# Reading a minibinder interface on an ABC transporter ATPase

A tryptophan marks the binding site on this ABC transporter ATPase, sharing a hydrophobic patch with a phenylalanine, a leucine and a valine, while arginine and lysine side chains stand nearby. Every structure and binding effect described here comes from computational prediction, and none has been measured.

The target, possibly a single domain of the protein: MSFSPQSKVWIYQSNRAFTNDEVTAIQQKLDDFASAWKAHGHQLKAKAEILHNFFIVFTVDEAAAGVTGCSIDASVRIIKEIEQTYNVDLFDRFNIAYKIDDKVIVTNKEDFETLVNIKTVTPETIVFNNLVQTRQEFEDKWETPFEQSWHSKVFAHLL

The starting minibinder, 64 residues long: QDDSRPLREPDKQLGLMQIVFAEAEGDLEDVRAVLMRYYEKFRNHPDPEARRALEEMRRFLFGN

Modelled complex:
Amino acid sequence: MSFSPQSKVWIYQSNRAFTNDEVTAIQQKLDDFASAWKAHGHQLKAKAEILHNFFIVFTVDEAAAGVTGCSIDASVRIIKEIEQTYNVDLFDRFNIAYKIDDKVIVTNKEDFETLVNIKTVTPETIVFNNLVQTRQEFEDKWETPFEQSWHSKVFAHLL
Amino acid sequence: QDDSRPLREPDKQLGLMQIVFAEAEGDLEDVRAVLMRYYEKFRNHPDPEARRALEEMRRFLFGN
Repeated sequence: MSFSPQSKVWIYQSNRAFTNDEVTAIQQKLDDFASAWKAHGHQLKAKAEILHNFFIVFTVDEAAAGVTGCSIDASVRIIKEIEQTYNVDLFDRFNIAYKIDDKVIVTNKEDFETLVNIKTVTPETIVFNNLVQTRQEFEDKWETPFEQSWHSKVFAHLL
Repeated sequence: QDDSRPLREPDKQLGLMQIVFAEAEGDLEDVRAVLMRYYEKFRNHPDPEARRALEEMRRFLFGN
């Protein structure tokens, strides 16, 4: 199933890595949700993916049917169910994810600042721009060099 | 321009971050200026989740 480049995307980032067994269970729950996800009685063209053992990514192609307040509330409810089941925080937007040696690491602002200061994080380090809004933006710049990300604006004084 | 956009999203923190970092053209000073405009406009917003999102972002940028 292909999604237009203008498909809406939004991303939830966990405060801990999910185990492989948790990923399997969560992906099944997300697949079941997406297959039944409706707006005004119309099936949404949507998918939800768990990636890197940390991220849940929703994609909705609004060409046929668009999300409504009620349909968005349903997606928030499924995220809250996952939080409760697995004892994770998926709504903290201030934890920072980055890659070192193809391993994804999530940390807080203060620890990330230290990593920039000691040059463990460099301008070329891949970070995750969870603020992307379209499928095209997700494909092109979700994983992006630190210097090209909103994170660098916060830490520019250290570069 | 939809000044209320970040405060209408079901995840108000995401919406606020999207608009603040989209509007800021430069470095942290521009980010602060944009945030403070939204903070002043909406600090008494009737929705407590909107007020919390503003305070959390202010703390993220200015605290710690």

The binder's second helix lays Gln13, Leu14, Met17, Gln18 and Phe21 across a target surface that includes Arg93, Phe94, Leu131 and the tryptophan, Trp150. Just before this helix, binder Asp11 forms a salt bridge with Arg93. The third helix meets target Lys153, and the fourth reaches target Phe94, Lys109 and Trp150. Each step mutates the current lead, the best design so far, and is compared with it.

## The C-terminus and the second helix

The first step, N64M, is predicted to weaken binding greatly. The binder's terminal Asn64 has no stable contact with the target, yet the methionine variant cannot be placed reliably. The contacts do not explain this result.

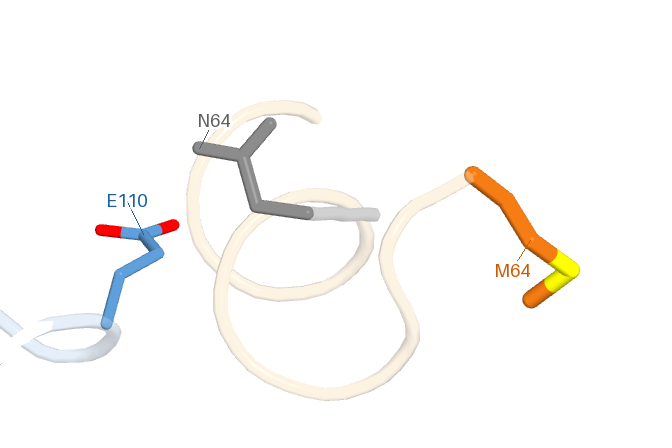
N64M laid onto the earlier design's pose near target Glu110, with the old side chain gray, the new one orange and target residues blue. In every panel, a dashed line is a polar contact in that particular model; the text follows the consensus of the predictions, so the two can differ.

Q13D/L14Q ranks far lower than the starting design, and its binding geometry is uncertain. In the lead, Gln13 rests against target Arg93 and Phe94, and Leu14 against Arg93 and Leu131. Making this helix face more polar probably spoils its packing, though the two effects cannot be separated.

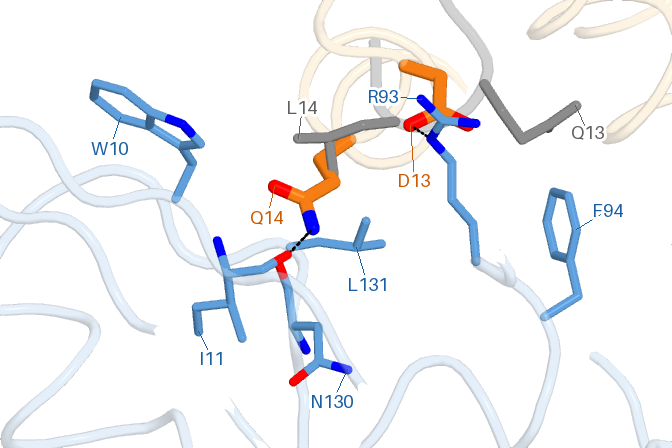
Q13D and L14Q near target Arg93, Phe94 and Leu131.

For F21H/L28Q/N64D, the predicted effect is strongly negative, and no convincing complex emerges. Binder Phe21 normally nestles among target Leu131, Trp150, Lys153 and Val154, a setting that may suit polar histidine poorly. Binder Leu28 bonds to Lys153 backbone to backbone and Asn64 lies free, but their replacements could also contribute.

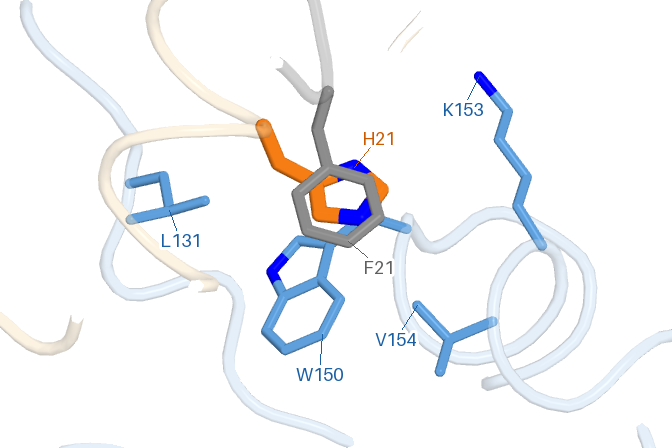
F21H among target Leu131, Trp150, Lys153 and Val154.

E9D/L14Q is predicted to destabilize the complex severely, leaving the binder's placement unresolved. Its loop residue Glu9 has no lasting target partner, and aspartate keeps the charge. Suspicion therefore falls on losing Leu14's nonpolar contact with target Arg93 and Leu131, although L14Q is not tested alone.

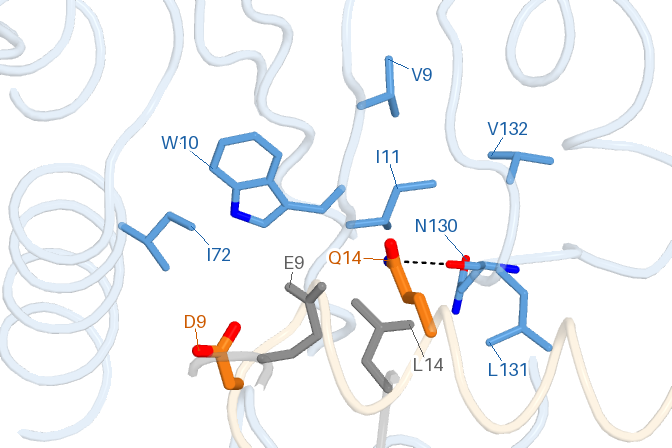
E9D and L14Q with target residues including Trp10, Ile72 and Leu131.

Q13V is predicted to strengthen binding, and this variant replaces the start as the current lead. Valine touches target Arg93 and Phe94 as glutamine does, and its compact shape may fit them better. Elsewhere, binder Pro10 leaves target Ile72, while binder Leu61 meets target Val154. Binder Arg32 gains a hydrogen bond to the Val154 backbone but approaches the like charge of target Lys109.

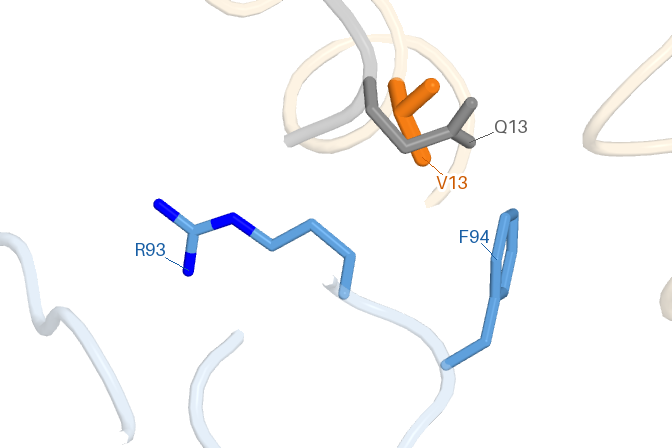
Q13V beside target Arg93 and Phe94.

With F21D, the design is predicted to bind far more weakly and has no dependable bound orientation. A short carboxylate replaces the ring that lies against target Leu131, Trp150, Lys153 and Val154. Lost packing and the cost of burying a charge probably outweigh any attraction to the lysine.

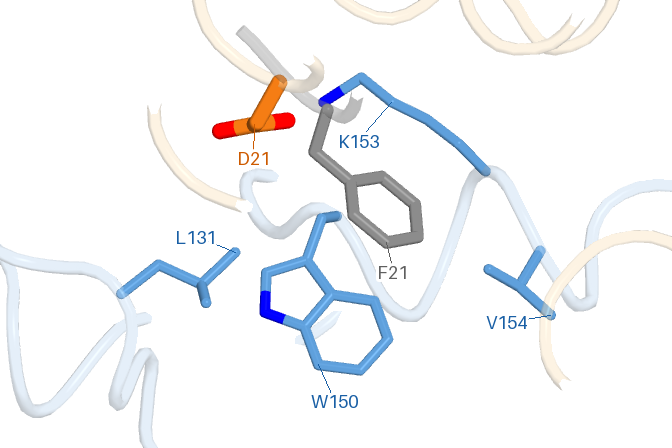
F21D facing target Leu131, Trp150, Lys153 and Val154.

## The flanking helices and their neighbors

I19V/M57F ranks higher, and both mutations join Val13 in the current lead. Position 19, in the second helix, makes no persistent target contact with either side chain. Position 57, in the fourth, stays against target Phe94, now pairing one aromatic ring with another. That is a plausible source of the gain, but neither mutation is isolated.

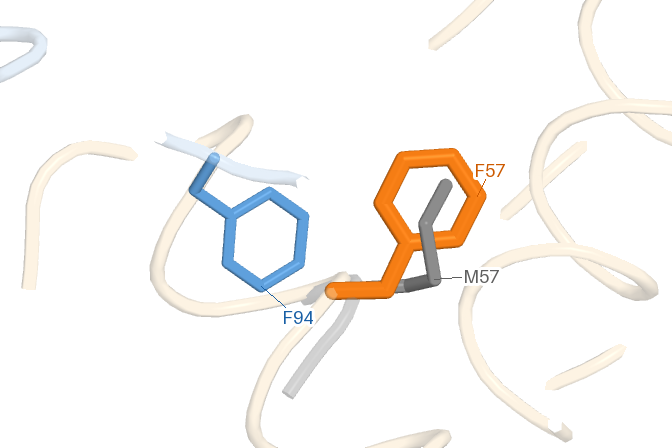
M57F next to target Phe94.

V31W is predicted to destabilize the complex substantially. In the third helix, Val31 leans on target Lys153, and tryptophan reaches Val154 as well. Binder Glu9 and Pro10 pick up target Trp10, but binder Phe21 loses Leu131 and Phe57 loses Phe94. The bulky ring seems to shift the binder, trading central contacts for peripheral ones.

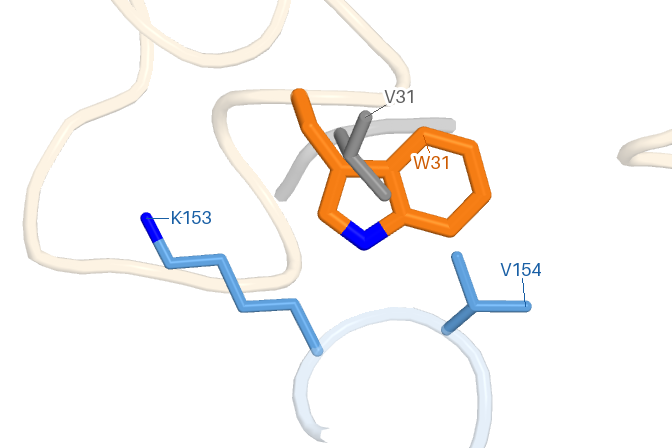
V31W alongside target Lys153 and Val154.

The predicted effect of P10I/L61H is large and negative, with no trustworthy model of the complex. In the lead, loop residue Pro10 touches target Val76, and Leu61 of the fourth helix touches target Val154. Isoleucine may loosen a loop that proline stiffens, and histidine may be too polar for the valine.

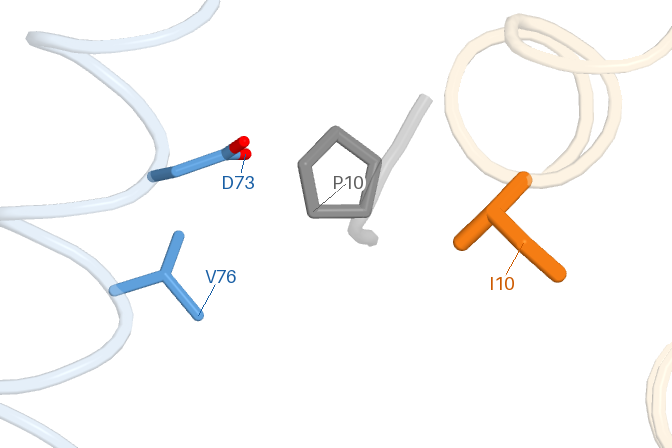
P10I laid onto the earlier design's pose near target Asp73 and Val76.

F21W/R32H/F60I ranks much lower, and where it would sit is unclear. Tryptophan may overfill the space that binder Phe21 occupies, and histidine may not reproduce Arg32's hydrogen bond to the target backbone. Isoleucine removes the binder's Phe60 ring, which spans target Phe94, Lys109, Trp150 and Val154. Any of these could be responsible.

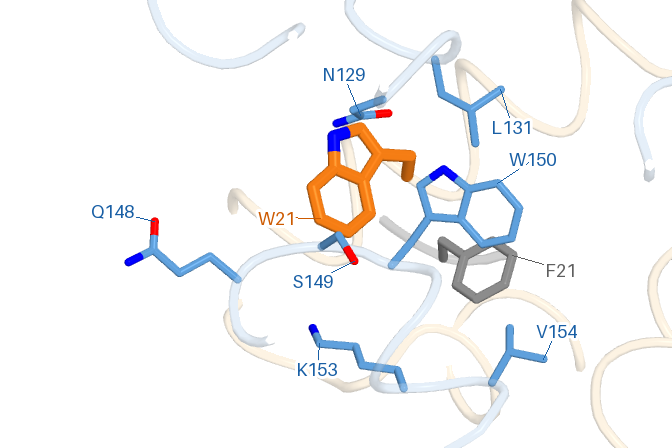
F21W with target residues including Leu131, Trp150, Lys153 and Val154.

## Around target Leu131 and Phe94

Q18M/R59E is predicted to weaken binding markedly. Methionine keeps Gln18's contacts with target Leu131 and Gln133, position 59 in the fourth helix still has no steady partner, and binder Pro10 gains target Trp10. These small differences leave the loss unexplained.

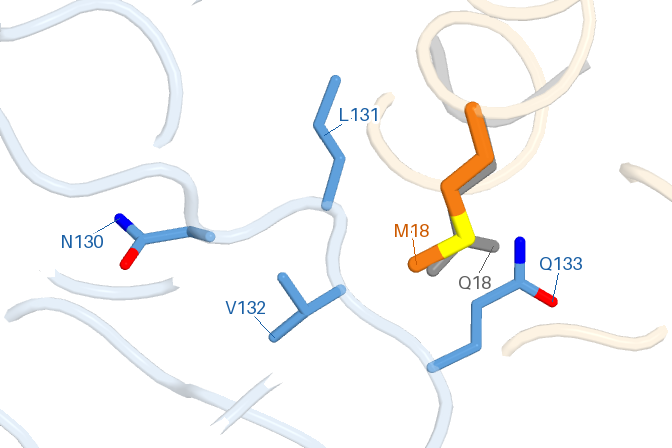
Q18M beside target Asn130, Leu131, Val132 and Gln133.

The M17A variant is predicted to bind much more weakly. From the second helix, Met17 stretches across target Phe94, Leu131 and Trp150, whereas alanine reaches only Leu131. Binder Glu56 also parts from Phe94. Shortening the side chain probably leaves a hollow in the middle of the hydrophobic interface.

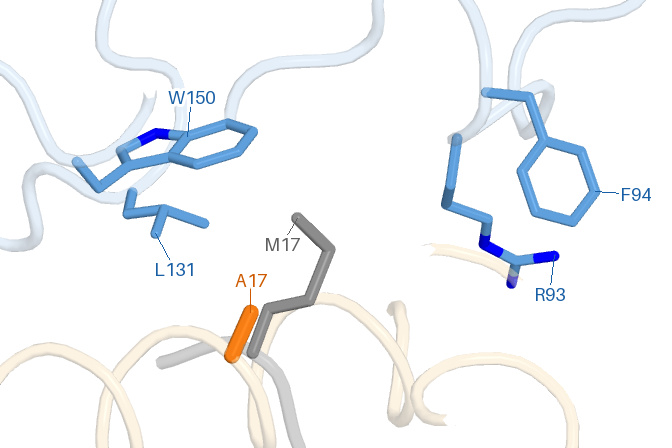
M17A amid target Arg93, Phe94, Leu131 and Trp150.

R8Y/V13E/V19I has a strongly negative predicted effect. Binder positions 8, in the first helix, and 19 remain without stable target contacts. Glu13 keeps valine's contact with target Arg93, but forms no salt bridge and loses Phe94. A carboxylate may be unwelcome beside that ring, though the accompanying mutations prevent a firm conclusion.

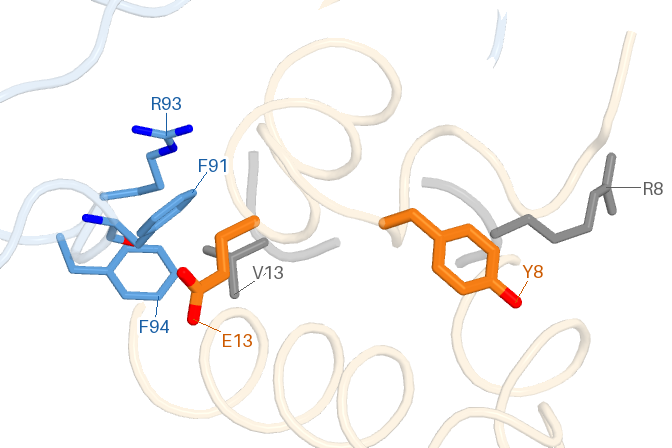
V13E and R8Y with target Phe91, Arg93 and Phe94.

Q18R ranks about level with the current lead, which keeps its glutamine. Arginine preserves the contacts with target Leu131 and Gln133 and adds a hydrogen bond to the Leu131 backbone. Binder Asp11 and Leu28 gain packing against Arg93 and Val154 respectively, while binder Phe21 slips off Leu131. The gains and the loss may cancel.

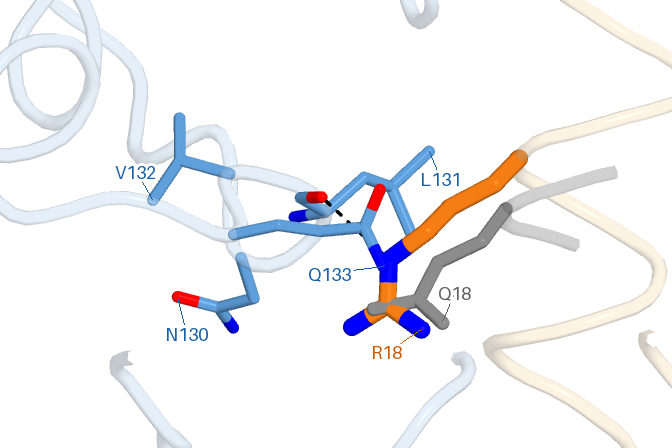
Q18R near target Asn130, Leu131, Val132 and Gln133.

Q18F, at the same position, is predicted to destabilize the complex greatly. The ring retains target Gln133 but gives up Leu131. Binder Phe21 and Phe57 lose Leu131 and Phe94 respectively, even as binder Arg5 bonds to Gln133 and Pro10 meets target Trp10. Taken with the methionine and arginine variants, this suggests that position 18 prefers a flexible side chain with a polar tip.

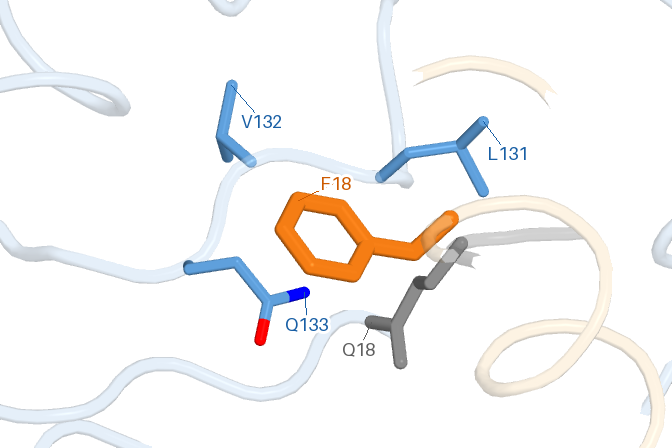
Q18F by target Leu131, Val132 and Gln133.

M17D ranks far lower, and the model settles on no reliable arrangement. Aspartate lacks methionine's reach toward target Phe94, Leu131 and Trp150, and would bring a charge into their midst. Like the alanine result, this points to a need for nonpolar bulk.

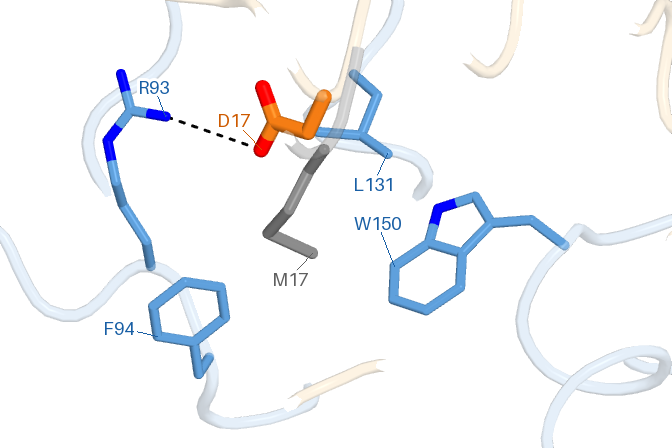
M17D among target Arg93, Phe94, Leu131 and Trp150.

With V13T/E25R/L35F, the design is predicted to bind more tightly, and all three mutations are carried forward. Threonine, branched like valine, stays against target Arg93 and Phe94. Neither loop position 25 nor third-helix position 35 engages the target steadily, before or after. Binder Pro10, Leu28 and Phe60 gain target Asp73, Val154 and Phe155 respectively, while binder Glu56 leaves Phe94. The binder may be seated better, but no single mutation can take the credit.

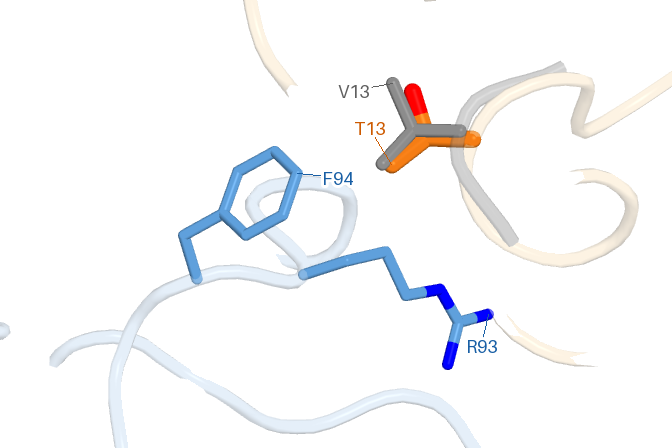
V13T against target Arg93 and Phe94.

L14D/L61Q is predicted to weaken binding sharply, leaving the bound position in doubt. In the lead, Leu61 only grazes target Lys109 and Val154, whereas Leu14 sits against Arg93 and Leu131. The new charge at position 14 is thus the likelier cause, in keeping with both L14Q variants.

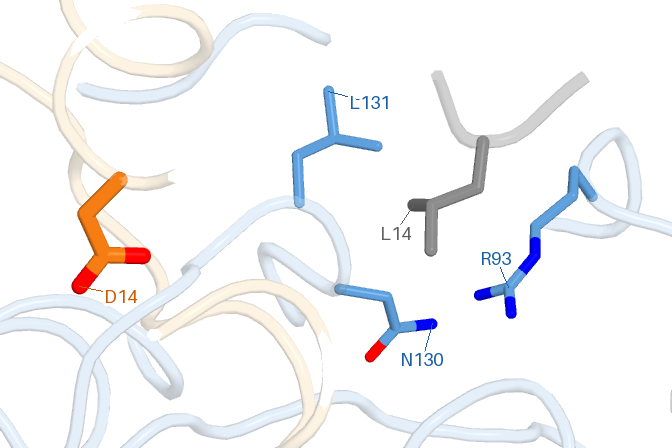
L14D laid onto the earlier design's pose near target Arg93, Asn130 and Leu131.

## The interface as a whole

The best design carries Q13T/I19V/E25R/L35F/M57F relative to the start. It ranks far higher than the starting design, and its interface is modelled with confidence.

Its sequence: QDDSRPLREPDKTLGLMQVVFAEARGDLEDVRAVFMRYYEKFRNHPDPEARRALEEFRRFLFGN

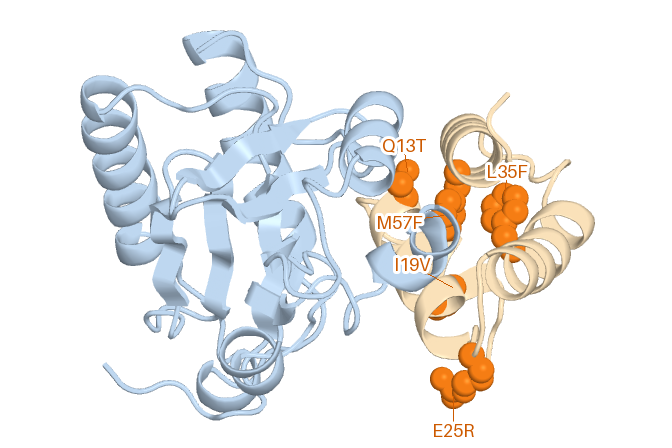
The final complex, with the target pale blue, the binder pale orange and side chains that differ from the start as orange spheres.

The predictions favor a binder that covers target Phe94, Leu131, Trp150 and Val154 with well-fitted hydrophobic side chains. Single mutations make the clearest case for the binder's long Met17 and aromatic Phe21. Leu14, Phe57 and Phe60 complete that surface, although their support comes from combined mutations.

At the rim, the predictions favor a small branched residue, valine or threonine, at binder position 13, glutamine or arginine at 18, and compact valine over tryptophan at 31. The best model also retains the salt bridge from binder Asp11 to target Arg93, and hydrogen bonds from the binder's backbone to target Lys153 and Lys109.

They argue against shortening Met17, putting acidic or polar groups at binder positions 14, 17 and 21, and placing aromatic bulk at 18 or 31. With less certainty, they also disfavor an acid at 13. Although the site is bordered by positive charges, its center is expected to reward close nonpolar packing.